Researcher: The target is a ribbon-helix-helix domain-containing protein: MSPVEKRSVTIRGHRTSYSLEKPFYDDLVAIAATRELTLAALVAEVDETRPRDTNLSSALRLHVLEWAKRGESI

The starting antibody Fv, numbered sequentially along each chain, is: VH: QVQLVQSGAEVKKPGSSVKVSCKASGYTFSVAIDSWVRQAPGQGLEYLGYIIASRGRINYNEKFKGRVTITADKSTSTAYMELSSLRSEDTAVYYCARLMYDVESDIFESVWGQGTMVTVSS VL: DVVMTQSPLSLPVTLGQPASISCRSSQSVLGRFGNTSINWFQQRPGQSPRRLIYKISERASGVPDRFSGSGSGTDFTLKISRVEAEDVGVYYCMQLDDGRMTFGQGTKLEIK

Computed backbone of the complex, before any changes:
């Protein structure tokens, strides 16, 4: 069971934070690598497009989930 | 630094399969993507596919879908590419390459294996 | 499908002179935040490819500053300010799209 870990990021001059379990964080890093985005840029992209009633950590987990569902396995 | 060491050259008959291994060694800070690229003699680079071992996420070049299988073994840090139903046109050097993103330094690195010559001849 | 088209395919250059290689994508590669996934690779004779440039203009570790990348939209350029003998080889542009690689045809750089 992976603990939730808090991380900070600066988006357009503002410090903000998000909390993710390591498997989600690792997937987020993989997404950034496949798109050659900085992790900050990817988080900013998700933050900008998320529904207003969805907090950033939840939006990031959902982003990872949607990415994972697009992937081919077997 | 990370090194990718591939399995040795192979000579195969048409209709058979080949499986090339790619073992990573050394230090890495971030999630890696193991990619496969080939190069026929005197020709350019051609993408085959990738795997992200941490998730098992795979992408294949549509041209090779159905003939290529990419796998990884996290416990040995080894990726594999298998190409089936070989034809003479599949004669090429097969490379593995690893994209590495270091979140601490925000640097994107790529490392290429030494290449594996696969010769398909009747 | 994205197609990456390089020109020229053969580039004879005099030592010490500049060289320029163009790469055109069939679709725009600019990201939402100005982030784009154009890479340049060098393959010296008998060697594996080596990355020179990523994200259009960022030099990879250990790449001399005589190499520079530029471009936007669909048009990208690799420049070598002063060609040296060790620069002989084939140069490839590559779009990285969600981990997928699309290579140009290659440009063979030769010393006159």
């Amino acid at each position: 069971m992976s603990p939730v870990e808090k991380r900070s990021v600066t988006i357009r001059g503002h410090r903000t934070s998000y909390s993710l379990e390591k498997p989600f964080y690792d997937d987020l890093v993989a997404i950034a690598a496949t798109r050659e985005l900085t992790l900050a840029a990817l988080v900013a992209e998700v933050d900008e497009t998320r529904p207003r009633d969805t907090n950033l950590s939840s939006a990031l987990r959902l982003h990872v989930l949607e990415w994972a569902k697009r992937g081919e396995s077997i | 630094q990370v090194q990718l060491v591939q399995s040795g050259a192979e000579v195969k008959k048409p209709g058979s399969s080949v499986k090339v291994s790619c073992k990573a060694s050394g230090y890495t800070f971030s999630v890696a993507i193991d990619s496969w690229v080939r190069q026929a003699p005197g020709q350019g680079l051609e993408y085959l596919g990738y795997i992200i071992a941490s998730r098992g996420r795979i992408n294949y070049n549509e041209k090779f879908k159905g003939r290529v299988t990419i796998t990884a073994d996290k416990s040995t840090s080894t990726a594999y590419m298998e190409l089936s139903s070989l034809r003479s046109e599949d004669t090429a050097v097969y490379y593995c390459a690893r994209l590495m993103y270091d979140v601490e330094s925000d640097i994107f690195e790529s490392v290429w294996g030494q290449g594996t010559m696969v010769t398909v001849s009747s | 499908d994205v197609v990456m088209t390089q020109s020229p395919l053969s580039l004879p250059v005099t030592l010490g002179q500049p060289a320029s290689i163009s790469c055109r994508s069939s679709q725009s590669v600019l990201g939402r935040f100005g982030n784009t996934s154009i890479n340049w690779f060098q393959q010296r004779p008998g060697q594996s490819p080596r990355r020179l440039i990523y994200k259009i203009s960022e030099r990879a570790s250990g790449v001399p500053d005589r190499f520079s990348g530029s471009g936007s939209g669909t048009d990208f350029t690799l420049k070598i300010s002063r060609v040296e003998a060790e620069d002989v080889g084939v140069y490839y542009c590559m779009q990285l799209d969600d981990g997928r690689m699309t290579f140009g045809q290659g440009t063979k750089l030769e010393i006159k």

Modeller: Every structure and every verdict on binding here comes from prediction, not measurement.

Researcher: Does heavy-chain p.Tyr101Asp + p.Asp106Ile with light-chain p.Ser37Asp likely improve, impair or maintain binding?

Modeller: It is predicted to impair it greatly. In the starting CDR-H3, Tyr101 rests on target Ala32, Ala33 and Thr38 and hydrogen-bonds to the Leu39 backbone, while Asp106 meets target Thr38. CDR-L1 Ser37 bonds to the target's Arg35 backbone. The variant cannot be placed reliably, so its contacts are unknown.

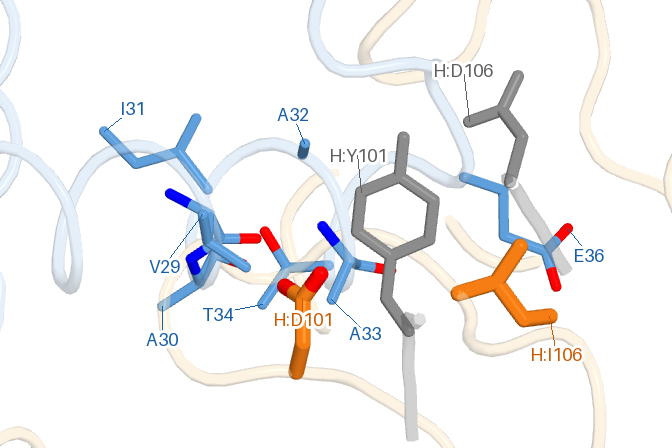
Heavy-chain p.Tyr101Asp + p.Asp106Ile overlaid on the earlier pose, with old side chains gray, new ones orange, and target residues including Ala32 and Ala33 blue. Throughout, dashed lines are the polar contacts of just the one model drawn; the text goes by what most predictions agree on, which may be fewer bonds.

Researcher: Is heavy-chain p.Arg57Asn + p.Phe108Leu with light-chain p.Asp97Leu predicted to strengthen or weaken binding?

Modeller: Predicted to weaken it. CDR-H2 Asn57 still meets target Trp67 but lacks arginine's bond to its backbone. CDR-H3 Phe108 covers target Glu36 and Leu37, whereas leucine only grazes Glu36. CDR-L3 position 97 has little contact to lose.

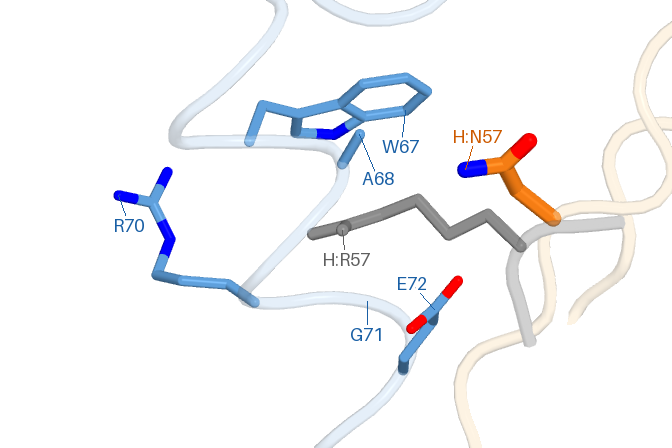
Heavy-chain p.Arg57Asn with target Trp67, Arg70 and Gly71.

Researcher: True or false: heavy-chain p.Ile33Asp + p.Arg57Leu makes a weaker predicted binder.

Modeller: True, it is predicted to be far weaker. No dependable pose emerges. CDR-H1 Ile33 normally lies against target Thr34, and burying a charge there may be costly, but that edit is not tested alone.

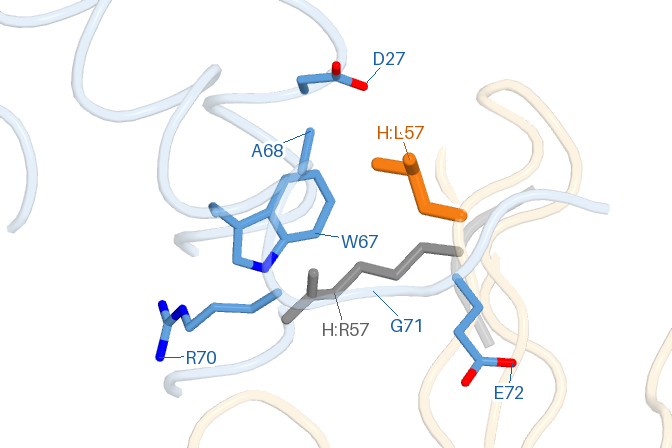
Heavy-chain p.Arg57Leu with target Asp27, Trp67 and Gly71.

Researcher: What consequence does heavy-chain p.Arg57Val + p.Tyr101His with light-chain p.Asp98Thr have?

Modeller: Hardly any; predicted binding is about the same, so the start stays. Heavy-chain Val57 keeps contact with target Trp67, while heavy-chain His101 only brushes target Val29, Ala33 and Leu37. CDR-L3 position 98 still bonds to target Thr34, now backbone to backbone. The thinner contacts do not explain the tie.

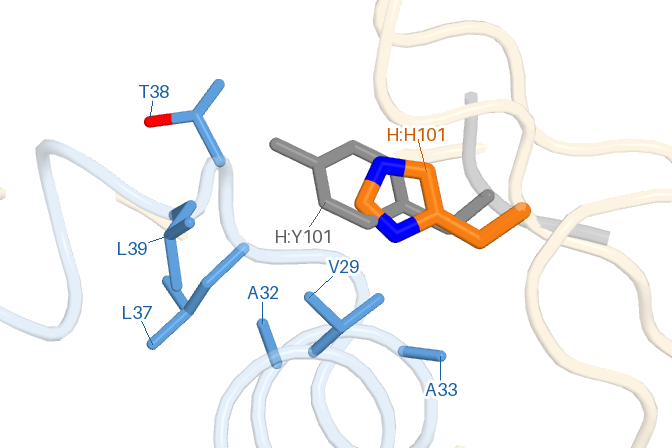
Heavy-chain p.Tyr101His with target Val29, Ala33 and Leu37.

Researcher: Where does heavy-chain p.Ala32Val with light-chain p.Asn35Ser + p.Ile38Val stand relative to the running best?

Modeller: Ahead in predicted binding, and it becomes the running best. CDR-L1 position 35 trades packing on target Leu37 for a faint touch on Arg35. Neither valine, in CDR-H1 or CDR-L1, makes a lasting contact, though heavy-chain Ile58 now reaches target Ile74. The benefit may be indirect, through loop shape.

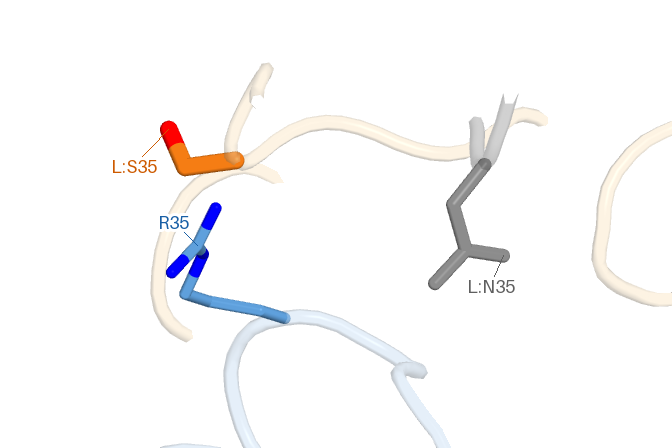
Light-chain p.Asn35Ser with target Arg35, the old binder overlaid on the new pose.

Researcher: Estimate whether heavy-chain p.Arg57Asn with light-chain p.Ser37Asp + p.Leu96Ile improves, impairs or maintains binding.

Modeller: It is expected to impair it severely. In the running best, light-chain Ser37 hydrogen-bonds to target Glu36. Aspartate loses that bond, plausibly because the carboxylates repel. Heavy-chain Asn57 again drops the backbone bond to target Trp67, while CDR-L3 Ile96 preserves packing against target Glu36.

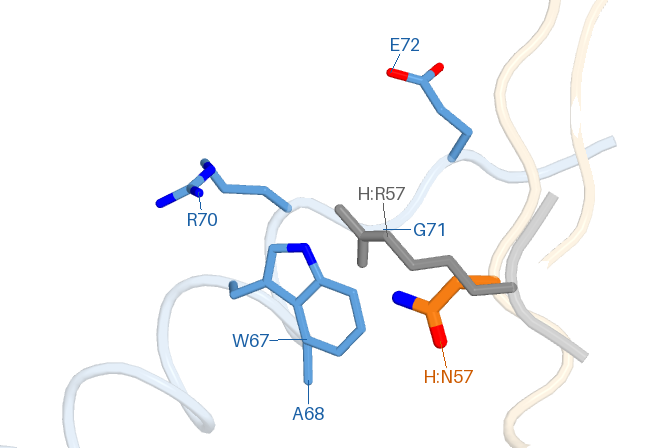
Heavy-chain p.Arg57Asn with target Trp67, Ala68 and Gly71.

Researcher: Is heavy-chain p.Ile52Trp + p.Arg57Met predicted to strengthen or weaken binding?

Modeller: Predicted to weaken it sharply. CDR-H2 position 52 keeps target Ala30 but swaps Trp67 for Thr34, and heavy-chain Met57 touches target Trp67 without the hydrogen bond. Heavy-chain Val31 loses target Val29 and Ala30, suggesting that the bulky indole displaces its neighbours. A new salt bridge from light-chain Arg32 to target Glu66 does not compensate.

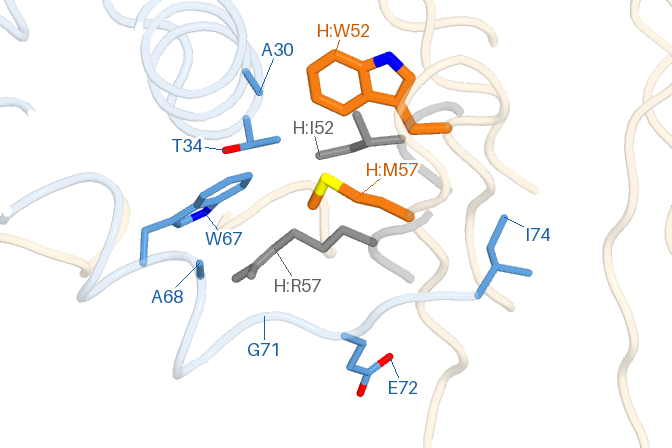
Heavy-chain p.Ile52Trp + p.Arg57Met with target Ala30, Thr34 and Trp67.

Researcher: True or false: heavy-chain p.Ile58Arg + p.Phe108Met with light-chain p.Phe33Met makes a weaker predicted binder.

Modeller: True, it is modelled as weaker. CDR-H2 position 58 gives up target Ile74, and heavy-chain Met108 keeps target Glu36 but not Leu37. CDR-L1 Phe33 lies against target Glu45 and Glu48, whereas methionine scarcely reaches Glu45. Each edit sheds packing.

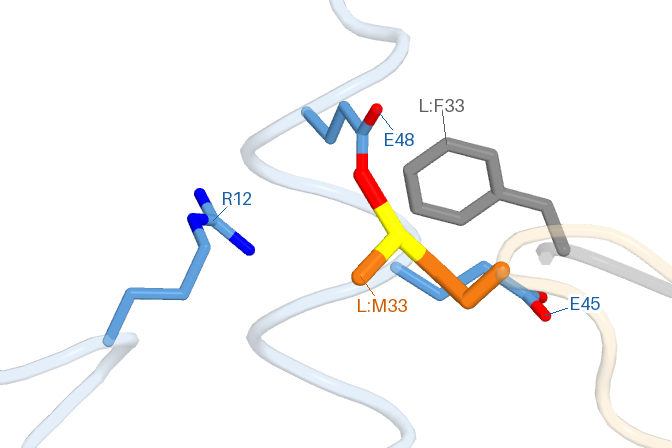
Light-chain p.Phe33Met with target Glu45 and Glu48, the old binder overlaid on the new pose.

Researcher: What does heavy-chain p.Val31Ser + p.Tyr50Gly with light-chain p.Tyr54Arg do to binding?

Modeller: Computed binding becomes weaker. CDR-H1 Ser31 loses valine's nonpolar contact with target Val29 and Ala30, and light-chain framework position 54 loses a marginal touch on target Glu36. The pose shifts too. CDR-H2 Tyr50 has no stable target contact, but its ring may support nearby loops.

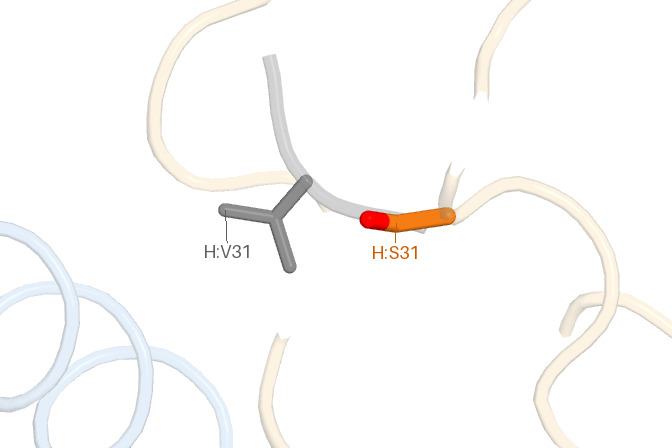
Heavy-chain p.Val31Ser, the old binder overlaid on the new pose, with no target residue near enough to draw.

Researcher: Where does heavy-chain p.Arg55Tyr with light-chain p.Phe33Lys + p.Gly99Leu stand?

Modeller: Level with the running best in predicted binding, so it is not carried forward. CDR-H2 Tyr55 gives up arginine's salt bridge to target Asp27 but lies against Asp27, Ala30 and Trp67. Light-chain Lys33 finds no lasting partner, and CDR-L3 Leu99 replaces a backbone hydrogen bond to target Thr34 with packing. Contacts around target Glu36 are both gained and lost, so the changes may roughly cancel.

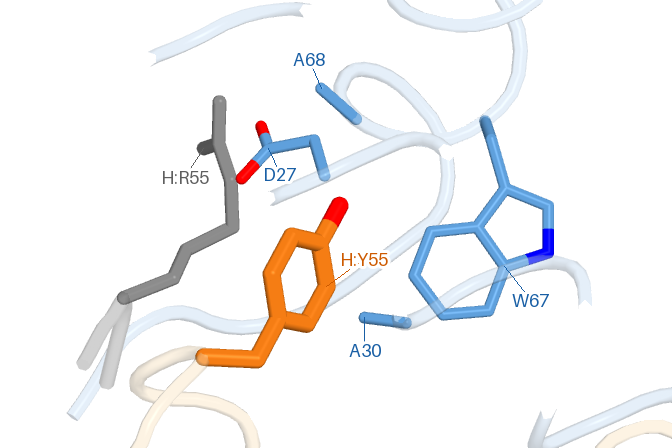
Heavy-chain p.Arg55Tyr with target Asp27, Ala30 and Trp67.

Researcher: Does heavy-chain p.Tyr101Trp with light-chain p.Ser35Ile + p.Asp97Pro likely improve, impair or maintain binding?

Modeller: It is expected to impair it. Heavy-chain Trp101 covers tyrosine's patch but lacks its bond to the target's Leu39 backbone. Light-chain Ile35 gains target Leu37 as heavy-chain Phe108 loses it. Light-chain Pro97 makes no lasting contact and might distort its loop.

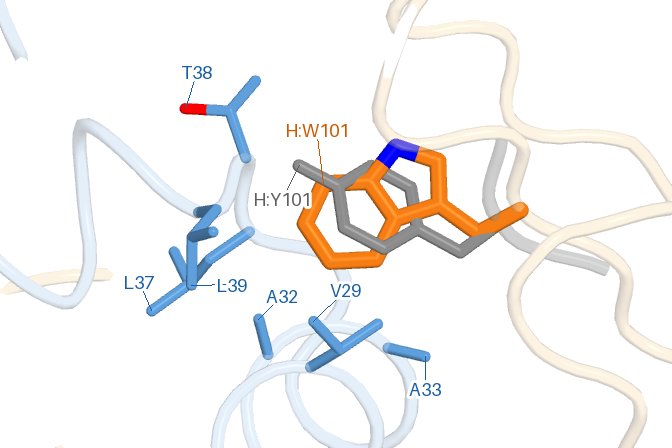
Heavy-chain p.Tyr101Trp with target Val29, Ala33, Thr38 and Leu39.

Researcher: Is heavy-chain p.Arg57Phe with light-chain p.Ser37Thr predicted to strengthen or weaken binding?

Modeller: Predicted to strengthen it, and this design becomes the running best. Heavy-chain Phe57 loses the backbone bond to target Trp67, but its ring spans both Trp67 and Asp27. Light-chain Thr37 stays against target Glu36 without serine's hydrogen bond. Heavy-chain Ile52 and Arg55 leave target Trp67, the arginine adds a salt bridge to target Asp26, and light-chain Ser35 now bonds to target Arg35. Ring packing and the new polar contacts may outweigh the losses, though neither edit can be credited alone.

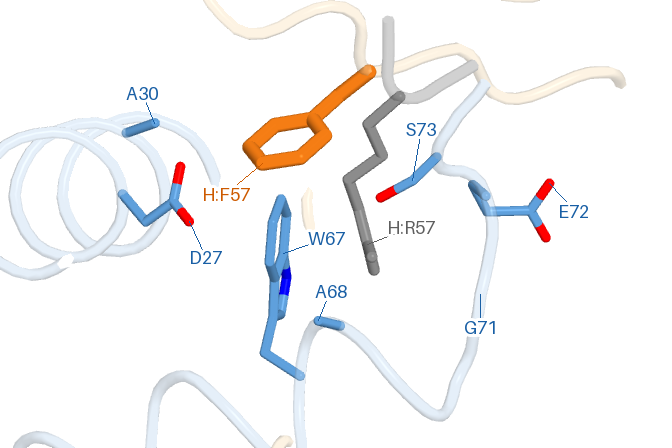
Heavy-chain p.Arg57Phe with target Asp27, Ala30 and Trp67.

Researcher: True or false: heavy-chain p.Tyr101Arg with light-chain p.Tyr54Val makes a weaker predicted binder.

Modeller: True, it is computed to be much weaker. Heavy-chain Arg101 bonds to the target's Leu37 backbone but abandons tyrosine's contacts with target Val29, Ala33, Thr38 and Leu39. A flexible, charged side chain probably suits that largely nonpolar patch poorly. The shorter light-chain Val54 only skims target Glu36.

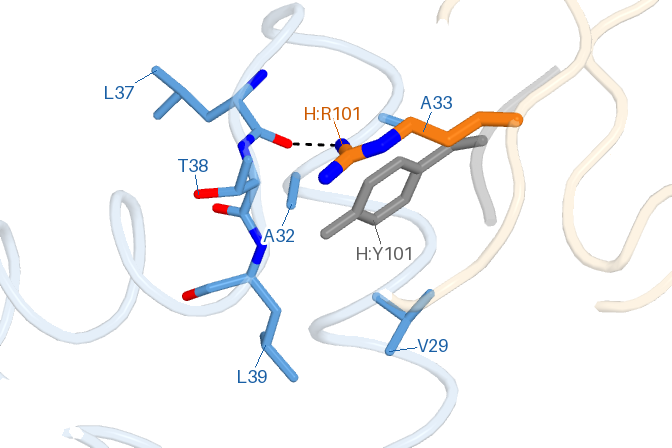
Heavy-chain p.Tyr101Arg with target Val29, Leu37 and Leu39.

Researcher: What consequence does heavy-chain p.Phe57Ile + p.Asn59Tyr with light-chain p.Phe33Tyr have?

Modeller: Little; modelled binding hardly moves, and the running best stays. Heavy-chain Ile57 keeps target Trp67 but not Asp27, and CDR-H2 position 59 has no stable contact either way. Light-chain Phe33 now rests on target His63, Glu66 and Trp67, of which tyrosine keeps only His63. The contacts leave it unclear why these losses cost so little.

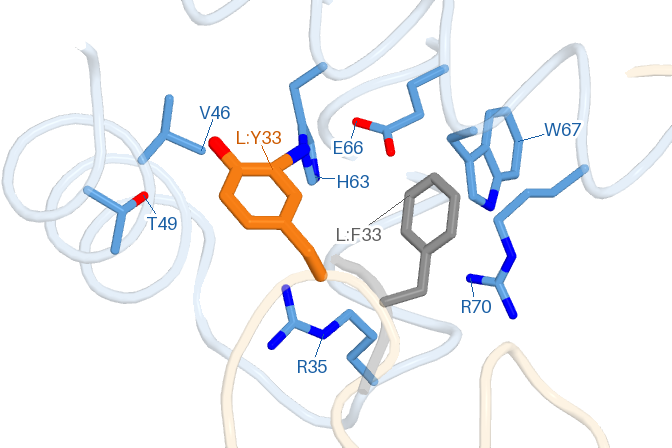
Light-chain p.Phe33Tyr with target His63, Glu66 and Trp67.

Researcher: Where does heavy-chain p.Tyr101Arg with light-chain p.Phe33Leu stand relative to the running best?

Modeller: Behind it in predicted binding. This time heavy-chain Arg101 retains only target Ala33, again without the bond to Leu39. Light-chain Leu33 leaves the target helix bearing His63, Glu66 and Trp67 and just brushes Glu45. Both edits remove an aromatic ring, and the lost packing is a likely cause.

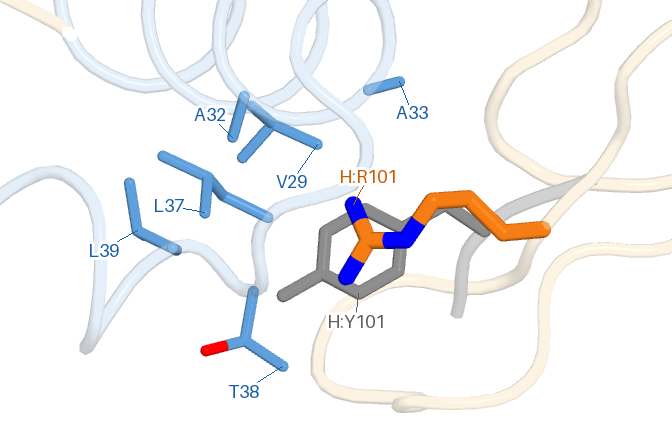
Heavy-chain p.Tyr101Arg with target Ala33, Thr38 and Leu39.

Researcher: Estimate whether light-chain p.Ser35Arg + p.Asn39Ser + p.Leu96Ile improves, impairs or maintains binding.

Modeller: It is predicted to impair it. Light-chain position 35 exchanges its bond to target Arg35 for one to the Glu36 backbone, plus contact with Leu37. CDR-L1 Ser39 seems too short to keep asparagine's hydrogen bond to target Glu36. Light-chain Ile96 still meets that glutamate, but light-chain Tyr54 no longer does, so the pocket around it may loosen.

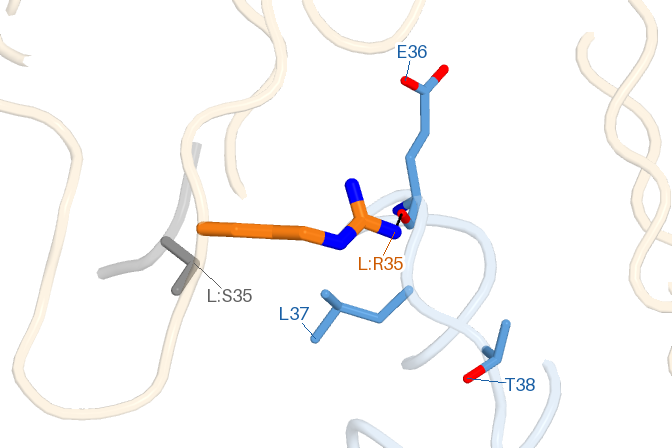
Light-chain p.Ser35Arg with target Glu36, Leu37 and Thr38, the old binder overlaid on the new pose.

Researcher: Is heavy-chain p.Leu99Asn + p.Asp102Glu with light-chain p.Met101Gln predicted to strengthen or weaken binding?

Modeller: Predicted to strengthen it, making this the running best. CDR-H3 position 99 loses faint touches on target Ala33 and Glu36. CDR-H3 position 102 and CDR-L3 position 101 have no persistent target contact before or after. The contacts do not account for the gain; an effect on loop conformation is one possibility.

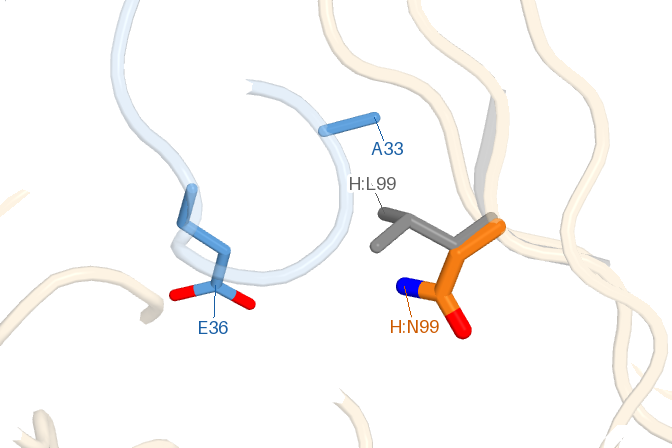
Heavy-chain p.Leu99Asn with target Ala33 and Glu36.

Researcher: True or false: heavy-chain p.Phe108Leu with light-chain p.Gly34Ser + p.Gly99Arg makes a weaker predicted binder.

Modeller: True, expected binding falls. Heavy-chain Leu108 keeps target Glu36 but loses the ring's reach to Leu37 and Thr38. Light-chain Arg99 extends to target Trp67 and Gly71 and bonds to the Trp67 backbone, but forfeits glycine's backbone bond to target Thr34. CDR-L1 Ser34 adds no lasting contact.

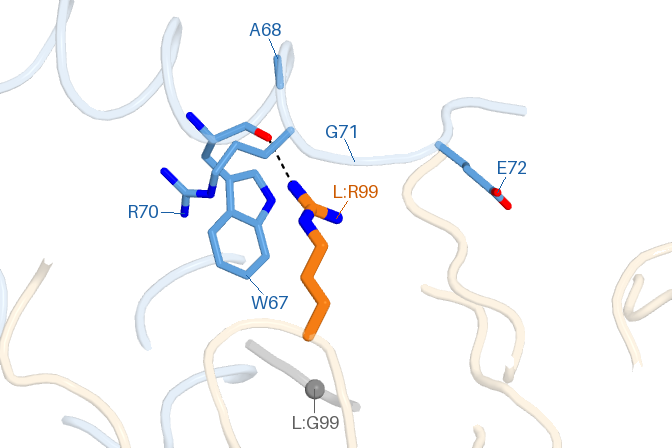
Light-chain p.Gly99Arg with target Trp67, Arg70 and Gly71, the old binder overlaid on the new pose.

Researcher: Which design is best overall?

Modeller: The one carrying heavy-chain p.Ala32Val + p.Arg57Phe + p.Leu99Asn + p.Asp102Glu and light-chain p.Asn35Ser + p.Ser37Thr + p.Ile38Val + p.Met101Gln. It is predicted to bind far better than the start, with a confidently modelled interface. Its sequence is: VH: QVQLVQSGAEVKKPGSSVKVSCKASGYTFSVVIDSWVRQAPGQGLEYLGYIIASRGFINYNEKFKGRVTITADKSTSTAYMELSSLRSEDTAVYYCARNMYEVESDIFESVWGQGTMVTVSS VL: DVVMTQSPLSLPVTLGQPASISCRSSQSVLGRFGSTTVNWFQQRPGQSPRRLIYKISERASGVPDRFSGSGSGTDFTLKISRVEAEDVGVYYCMQLDDGRQTFGQGTKLEIK

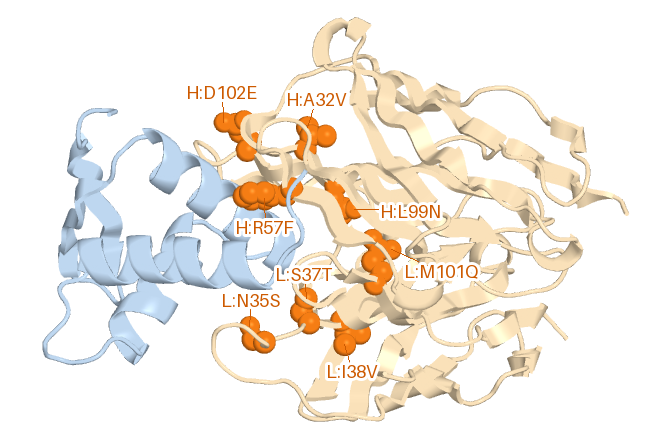
The whole final complex, with the target pale blue, the binder pale orange, and side chains that differ from the start as orange spheres.

Researcher: What does this target want from a binder?

Modeller: The predictions favor nonpolar cover for the target helix from Val29 to Thr34, supplied by heavy-chain Val31, Ile33, Tyr101 and Val103. Tyrosine at heavy-chain 101 also bonds to the target's Leu39 backbone; of its replacements, only histidine appears in a design that holds level. Aromatic rings are also favored at heavy-chain 108, over target Glu36 to Thr38, and at light-chain 33, beside target His63. Heavy-chain 57 meets target Trp67 with phenylalanine, though isoleucine and valine appear in ties.

On the polar side, they favor enclosing target Glu36 with light-chain Asn39 for a hydrogen bond, Arg51 for a salt bridge, and Thr37, Tyr54, Lys55 and Leu96 for packing. Heavy-chain Arg55 pairs with target Asp26 and Asp27, and light-chain Asp98 with target Arg35 and Arg70, although each is replaced in an earlier design that ties. A small serine at light-chain 35 bonds to target Arg35.

The predictions disfavor designs with a charge at heavy-chain 33 or 101, aspartate at light-chain 37, tryptophan at heavy-chain 52, or no ring at heavy-chain 108. Every design combines edits, so each of these single-position preferences is an inference.